# Mutations in a minibinder against a soybean VPS37 protein

The target is the VPS37 C-terminal domain-containing protein of Glycine max.

Target sequence: MVEGDRRRLARGLRRRLIQRRPCTVVELREAPTLNAFFVAVNDDLCKENLQLADENLQKEPCIVELRNQNKIICTTELAMAQQKLNGLEKQKEEMMKLNSPQYLLQWIQEAMNKTEVEYENLHQQVLQRDIDIGAFLQKYKQLRTAYHRKSLVHLAARTSNI

Starting binder sequence: SDFSAETIERDVEDIIRLEMRMLRSGIRGVLRDARRNGLSAEEVARRIVRAHRGVERAIKRMVA

Modelled complex:
């Protein structure tokens, strides 16, 4: 059966269902000329109803396509939101790692170790007499101030279980 | 113990004041000995570094 023949059959069935009122044979029998008029009016109303039904049927493929497009848009937006959430969770994990007590203590300890290298460099400058005593004292004070600040912050972080 | 930023900065200032006083006193001692005993500039420099390392050790024990 060709697809066009199946559609014609389905339209025929809908035509009968849309036509709610059966034939008014009794009303038409009593006046043959009046009967022909009522048949013509009924035929016109049926044609109009069939045209409206056909127009509604032609809209169905468009409605299905719009629904499919909405599904694609909604799933795409969900995937983009999930990817953004994953990126934000990665940023949060990186920030929490940098703020971990263990990382902070290690970072401070490494910074204090670097200041010890600077002390030895300063001592070599004194031994080689490349720096006067006044400049040595000022630079030494600066290095020791930075060291003691770091040492006390390290102690505070260690005793507060941060 | 009290580890506010203000307390830390006050403690750093107190430690540094003590450390620099000890260091200046040690350097004055080295220079005094250099004038009395005719120490070479190289020996003076060695004694200054030794005094500074001694001060660092003493401060480390006090802060510990």
């Amino acid at each position: 059966m060709v697809e066009g023949d199946r559609r014609r059959l389905a339209r025929g069935l809908r035509r009968r269902l849309i036509q709610r009122r059966p034939c008014t044979v009794v009303e038409l029998r009593e006046a043959p000329t009046l009967n022909a008029f009522f048949v013509a009016v009924n035929d016109d109303l049926c044609k109009e109803n069939l045209q409206l039904a056909d127009e509604n049927l032609q809209k169905e493929p468009c409605i299905v396509e719009l629904r499919n497009q909405n599904k694609i848009i909604c799933t795409t937006e969900l995937a983009m939101a999930q990817q953004k959430l994953n990126g934000l969770e990665k940023q949060k994990e990186e920030m929490m790692k940098l703020n971990s007590p263990q990382y902070l203590l290690q970072w401070i300890q490494e910074a204090m170790n670097k200041t010890e290298v600077e002390y030895e460099n300063l001592h070599q400058q004194v031994l080689q007499r490349d720096i006067d005593i006044g400049a040595f004292l000022q630079k030494y004070k600066q290095l020791r101030t930075a060291y003691h600040r770091k040492s006390l912050v390290h102690l505070a972080a260690r005793t507060s279980n941060i | 113990s009290d580890f506010s930023a203000e307390t830390i900065e006050r403690d750093v200032e107190d430690i540094i004041r003590l450390e620099m006083r000890m260091l200046r006193s040690g350097i004055r001692g080295v220079l005094r000995d250099a004038r009395r005993n005719g120490l070479s500039a190289e020996e003076v420099a060695r004694r200054i570094v030794r005094a500074h390392r001694g001060v660092e050790r003493a401060i480390k024990r006090m802060v510990a």

All structures and outcomes here are computed predictions, and none has been tested experimentally.

## Round 1: Glu9Thr

Glu9, on the binder's first helix, forms a salt bridge with target Arg149. With Glu9Thr introduced, the predicted affinity falls sharply, and the starting design remains the current lead. The variant cannot be placed reliably on the target. Threonine is short, uncharged and poorly suited to helices, so the lost charge pairing and a weakened helix may both contribute.

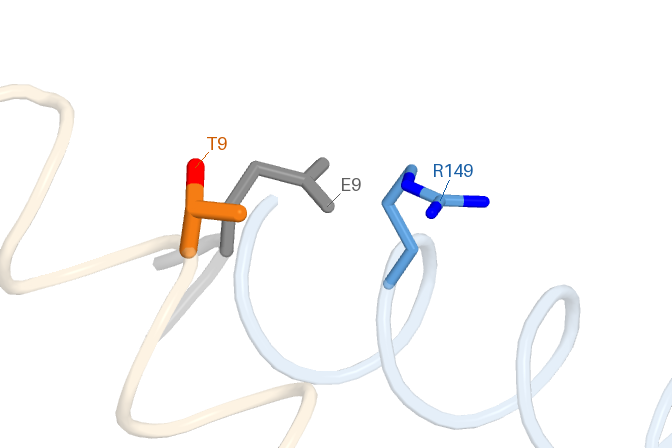
Glu9Thr is overlaid on the earlier pose near target Arg149, with the old side chain in gray, the new one in orange and target residues in blue. Throughout, dashed lines are the polar contacts of just the one model drawn; the description keeps to bonds found in a majority of the models.

## Round 2: Ile8Tyr

The neighboring binder residue, Ile8, rests against target Leu152. The modelled effect of Ile8Tyr is a large reduction in target engagement, and the mutation is discarded. Tyrosine still reaches Leu152, but the binder shifts: its Phe3 leaves target Leu155 and Ala156, and its Val12 leaves target Thr145. The ring probably needs more room than this site offers, and displaces the surrounding contacts.

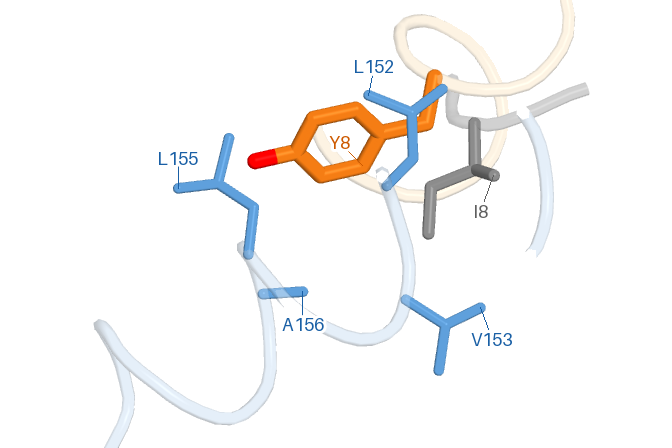
Ile8Tyr is shown with target Leu152, Val153, Leu155 and Ala156.

## Round 3: Arg46Ile

Arg46, on the binder's second helix, only grazes target Leu127. The Arg46Ile variant has a predicted affinity similar to that of the current lead and is not retained. Isoleucine makes the same marginal contact, which suggests that the position lies too far toward the edge of the interface for a hydrophobic side chain to gain much.

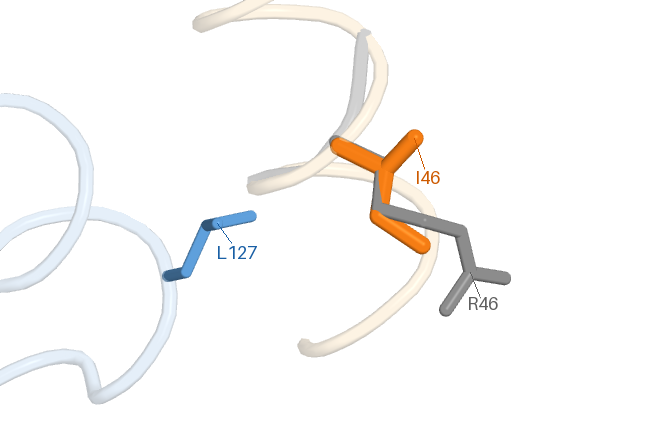
Arg46Ile is shown beside target Leu127.

## Round 4: Ile8Phe

Binder Ile8, with its aliphatic contact to target Leu152, now becomes phenylalanine. With this mutation, computed affinity drops steeply, and isoleucine stays. No dependable binding arrangement emerges. Since phenylalanine lacks the hydroxyl of tyrosine and also fares badly, the ring itself is the likelier obstacle.

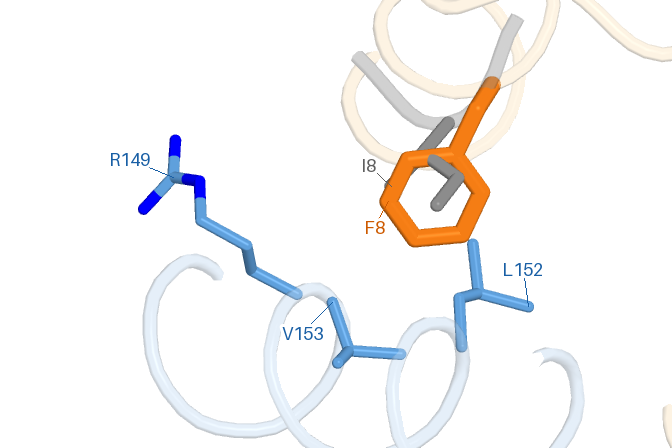
Ile8Phe is overlaid on the earlier pose with target Arg149, Leu152 and Val153.

## Round 5: Ile8His

Histidine, a smaller and more polar aromatic residue, next replaces binder Ile8 opposite target Leu152. Target engagement is predicted to be greatly reduced, and the current lead is unchanged. The binder's placement is again uncertain. Rings of differing size and polarity all do poorly here, implying that the site suits the compact, branched shape of isoleucine.

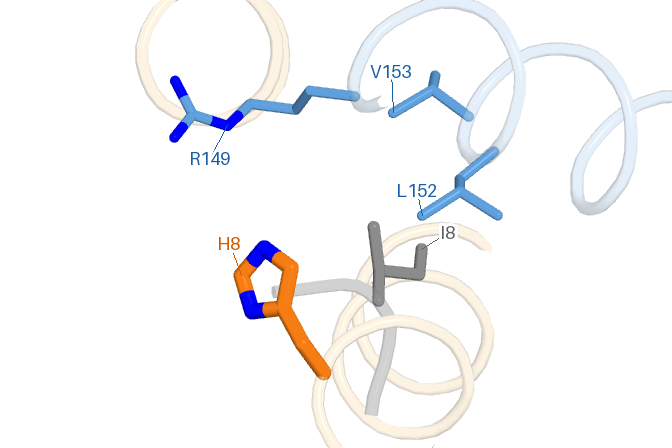
Ile8His is shown with target Arg149, Leu152 and Val153.

## Round 6: Glu42Pro

Glu42 sits near the beginning of the binder's second helix, in faint contact with target Arg129, a loop residue. The expected affinity of Glu42Pro is far lower than that of the current lead, so it is set aside. The model finds no trustworthy position for this variant. Losing so light a contact does not explain the result; proline may instead distort the local backbone.

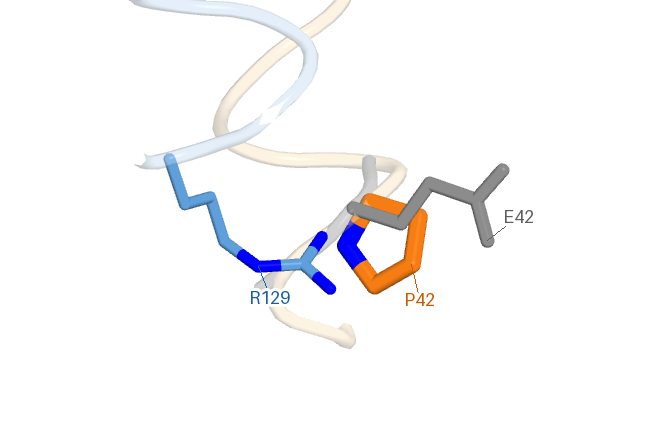
Glu42Pro is overlaid on the earlier pose near target Arg129.

## Round 7: Glu56Lys

Further along the second helix, binder Glu56 lies against target Tyr140 and forms a hydrogen bond with it. With Glu56Lys introduced, predicted affinity rises, and this variant becomes the current lead.

Lysine gives up Tyr140, forms a salt bridge with target Glu116, and lies along target Tyr119 and Arg144. Elsewhere, binder Ala41 meets target Arg129 and binder Ile48 meets target Val126. The charge reversal plausibly turns the acidic Glu116 into a partner, while the long side chain and the added contacts may seat the helix more closely.

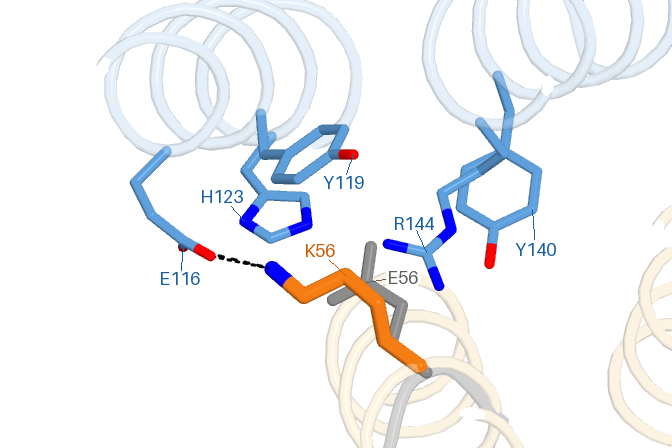
Glu56Lys is shown with target Glu116, Tyr119, His123, Tyr140 and Arg144.

## Round 8: His52Ser

In the current lead, binder His52 hydrogen-bonds to target His123 and nestles among His123, Phe136 and Tyr140. His52Ser greatly reduces modelled target engagement and is not carried forward. The variant has no well-defined position on the target. In this sequence, the binder may depend on the histidine ring to fill the space between these aromatic side chains.

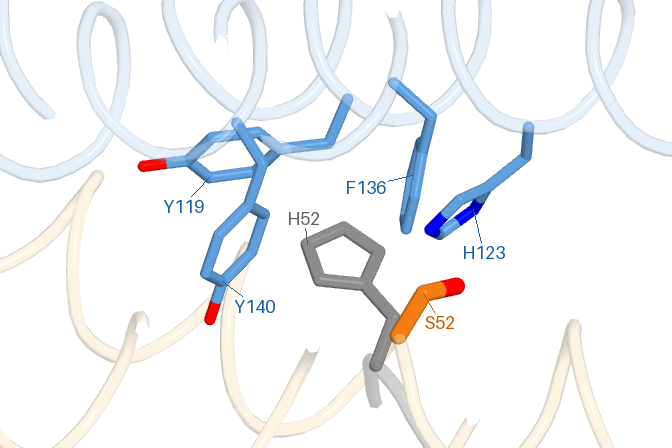
His52Ser is overlaid on the earlier pose with target Tyr119, His123, Phe136 and Tyr140.

## Round 9: Lys60Asp

Lys60, near the end of the binder's second helix, has no persistent contact with the target. The Lys60Asp variant has a higher predicted affinity and becomes the current lead, retaining Glu56Lys.

Aspartate forms a salt bridge with target Arg144, although binder Ile48 loses a contact with target Phe136. The new charge pair probably outweighs that loss. Replacing a positive charge with a negative one may be especially useful here, since binder Lys56 also lies beside Arg144.

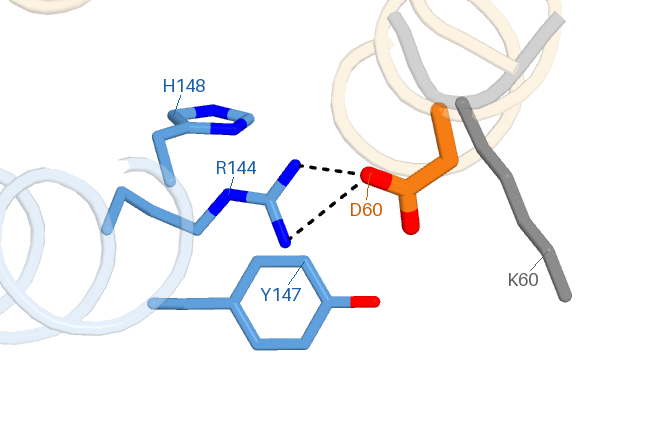
Lys60Asp is shown with target Arg144, Tyr147 and His148.

## Round 10: His52Ser

The mutation from round 8 is now made in the binder carrying Asp60, where His52 still hydrogen-bonds to target His123 and touches His123, Phe136 and Tyr140. With His52Ser introduced this time, computed affinity rises, and the variant takes over as the current lead.

Ser52 keeps a hydrogen bond and close contact with His123, and adds hydrogen bonding to target Tyr119, including a bond involving the backbone. Binder Ile48 regains target Phe136. The variants of rounds 8 and 10 differ only at position 60, so the value of serine depends on that residue. One interpretation is that the Asp60 salt bridge holds the helix in place well enough for a small polar residue to make these bonds without the support of a ring.

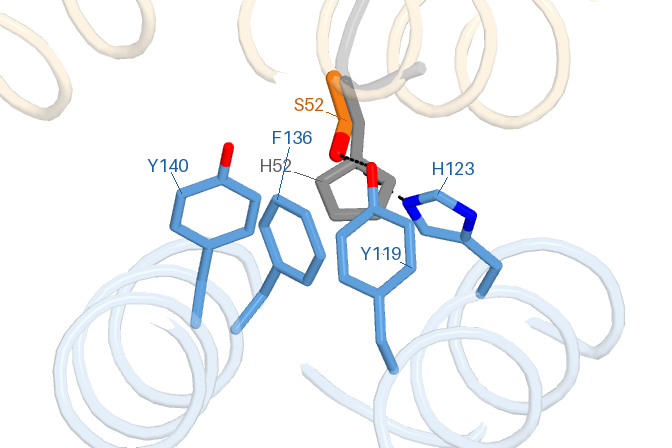
His52Ser is shown with target Tyr119, His123, Phe136 and Tyr140.

## Round 11: Ile16Thr

Ile16, midway along the binder's first helix, leans on target Arg144 in the current lead. Predicted target engagement with Ile16Thr is comparable, and isoleucine is kept. Threonine instead touches target Lys141 and hydrogen-bonds to target Thr145. In these partly polar surroundings, the new interactions appear to compensate for the lost hydrophobic contact.

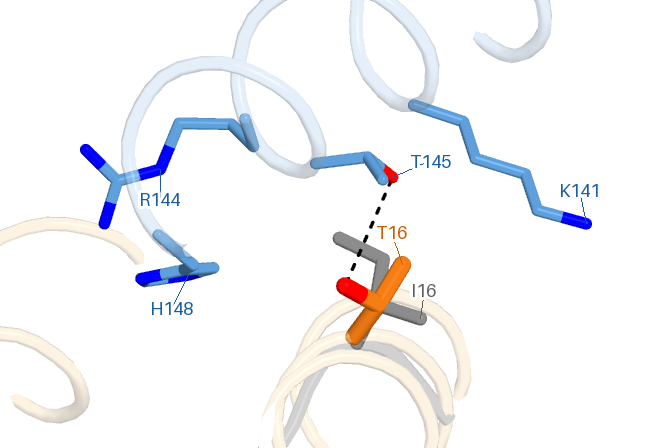
Ile16Thr is shown with target Lys141, Arg144, Thr145 and His148.

## Round 12: Glu42Asp

Binder Glu42, which still only brushes target Arg129, is shortened to aspartate. The variant's modelled affinity is similar to that of the current lead, and it is not adopted. Asp42 does form a salt bridge with Arg129. A charge pair at the rim of the interface may be worth little, because water competes for both partners.

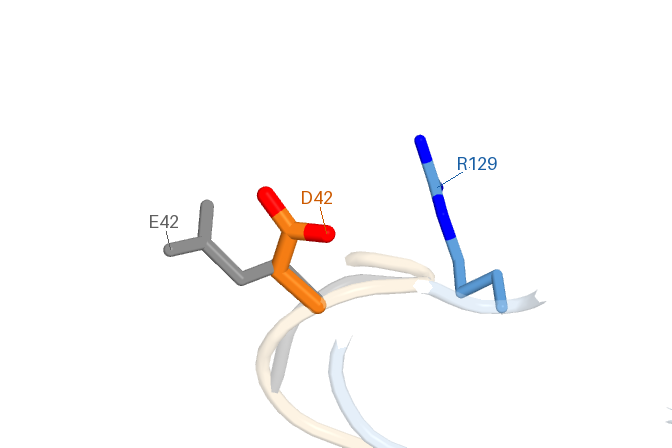
Glu42Asp is shown beside target Arg129.

## Round 13: Glu42Ile

A hydrophobic residue now replaces binder Glu42 at its slight contact with target Arg129. With Glu42Ile introduced, expected affinity holds steady, and the current lead stands. Isoleucine skims target Leu127 and Arg129, while binder Ala45 gains a contact with Leu127. These additions seem too peripheral to matter, and the acid appears dispensable.

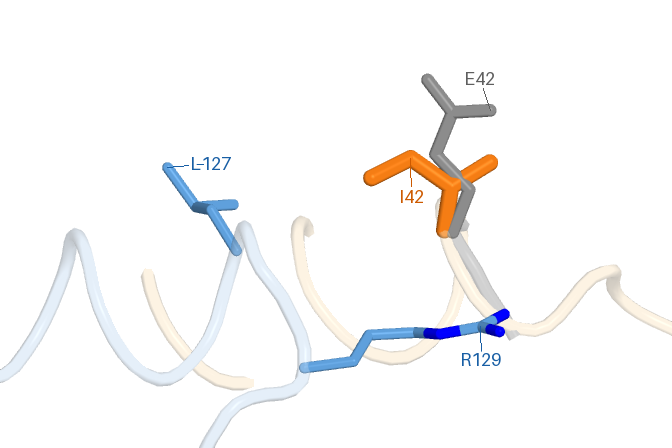
Glu42Ile is shown with target Leu127 and Arg129.

## Round 14: Glu19Asp

Glu19, on the binder's first helix, hydrogen-bonds to target Tyr140 and His148, forms a salt bridge with Arg144, and lies against both Tyr140 and Arg144. Glu19Asp leaves computed target engagement essentially unchanged and is not retained. Aspartate preserves the hydrogen bonds, the salt bridge and the Tyr140 contact, losing only the packing against Arg144. The carboxylate therefore seems to matter more than the length of the chain bearing it.

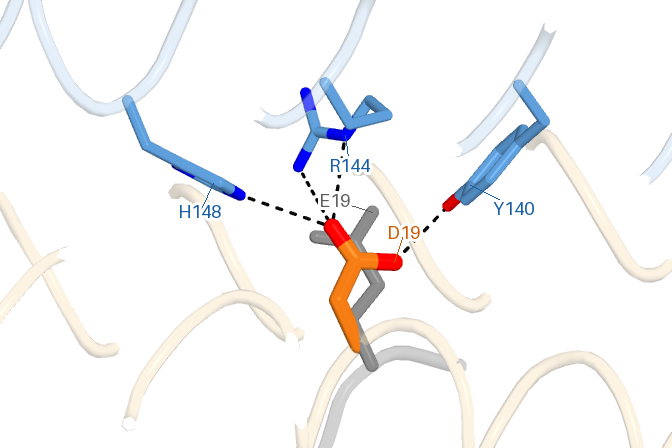
Glu19Asp is shown with target Tyr140, Arg144 and His148.

## Round 15: Glu42Lys

This mutation reverses the charge of binder Glu42, at the fringe of target Arg129. The Glu42Lys variant is similar to the current lead in predicted affinity, so glutamate remains. Lysine also makes only glancing contact with Arg129 and can presumably turn its charge toward solvent. Acidic, basic and hydrophobic residues are all tolerated here, supporting a backbone explanation for the proline result, although that was obtained in the starting design.

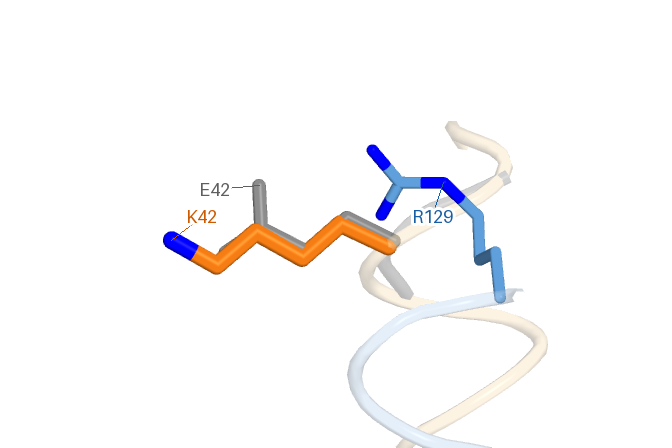
Glu42Lys is shown beside target Arg129.

## Round 16: Glu9Asp

Binder Glu9 still forms its salt bridge with target Arg149. With Glu9Asp introduced, modelled affinity stays level, and the current lead is kept. The shorter acid maintains the bridge. Together with the threonine result, this suggests that negative charge is the important property, though the two mutations are made in different backgrounds.

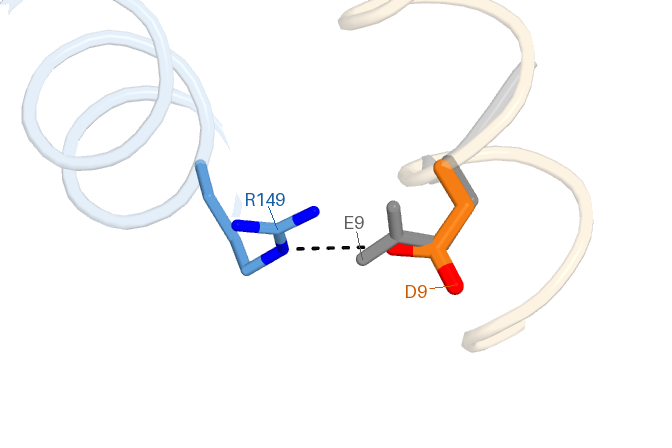
Glu9Asp is shown beside target Arg149.

## Round 17: Phe3Met

Phe3, in the binder's N-terminal loop, covers target Leu155 and Ala156. The predicted effect of Phe3Met on target engagement is negligible, and the mutation is not taken up. Methionine keeps Ala156 and exchanges Leu155 for Leu152. A flexible hydrophobic side chain can apparently use this patch about as well as an aromatic one.

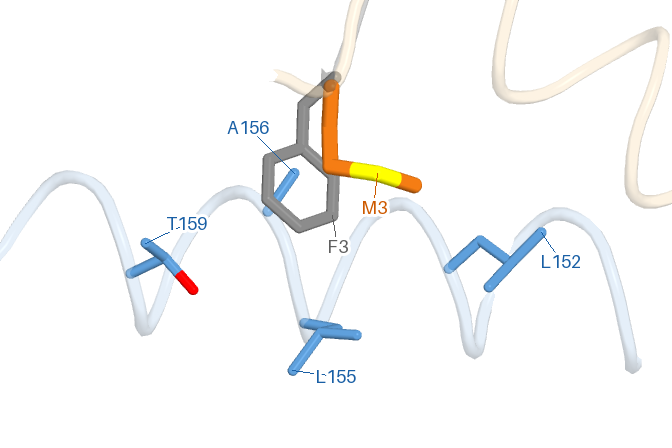
Phe3Met is shown with target Leu152, Leu155, Ala156 and Thr159.

## The final design

The best design overall comes from round 10 and combines His52Ser, Glu56Lys and Lys60Asp, all on one face of the second helix. It is predicted to bind far better than the starting design, and its interface is modelled with confidence.

Final binder sequence: SDFSAETIERDVEDIIRLEMRMLRSGIRGVLRDARRNGLSAEEVARRIVRASRGVKRAIDRMVA

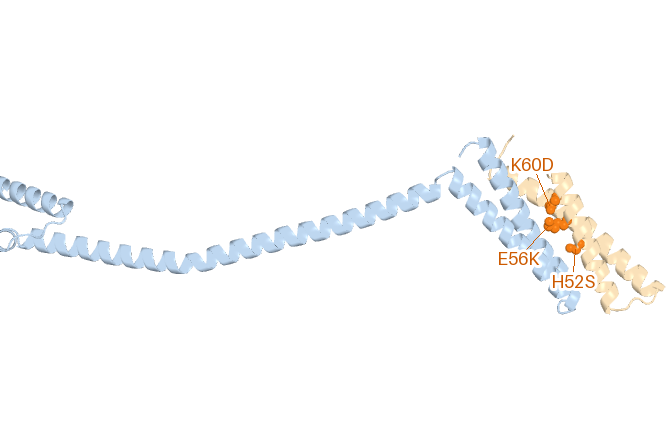
The final complex is shown with the target in pale blue, the binder in pale orange and the side chains that differ from the start as orange spheres.

## What the target wants from a binder

The predictions favor complementary charges within the helical interface: binder acids at position 9 for target Arg149 and at positions 19 and 60 for target Arg144, and lysine at 56 for target Glu116. Either acid serves at 9 and 19. Binder Arg53 also pairs with target Glu120, though it is never varied. At position 52, serine is favored for hydrogen bonding to target Tyr119 and His123, but only with Asp60 present; with Lys60, histidine is strongly preferred.

The modelled hydrophobic contacts favor isoleucine at binder position 8, against target Leu152 and Val153, and either phenylalanine or methionine at 3. Binder Val12 and Ile15 lie against target His148. Binder Met20, Leu23, Ile27 and Leu31 cover the target surface around Ile133, Phe136, Leu137 and Tyr140, while binder Ala45, Ile48 and Val49 surround target Val126. These latter contacts go unmutated, so their individual importance is unknown.

Binder positions 16, 42 and 46 accept changes in polarity with no predicted gain. The predictions argue against aromatic rings at 8, threonine in place of the acid at 9, proline at 42, and serine at 52 without the accompanying aspartate at 60.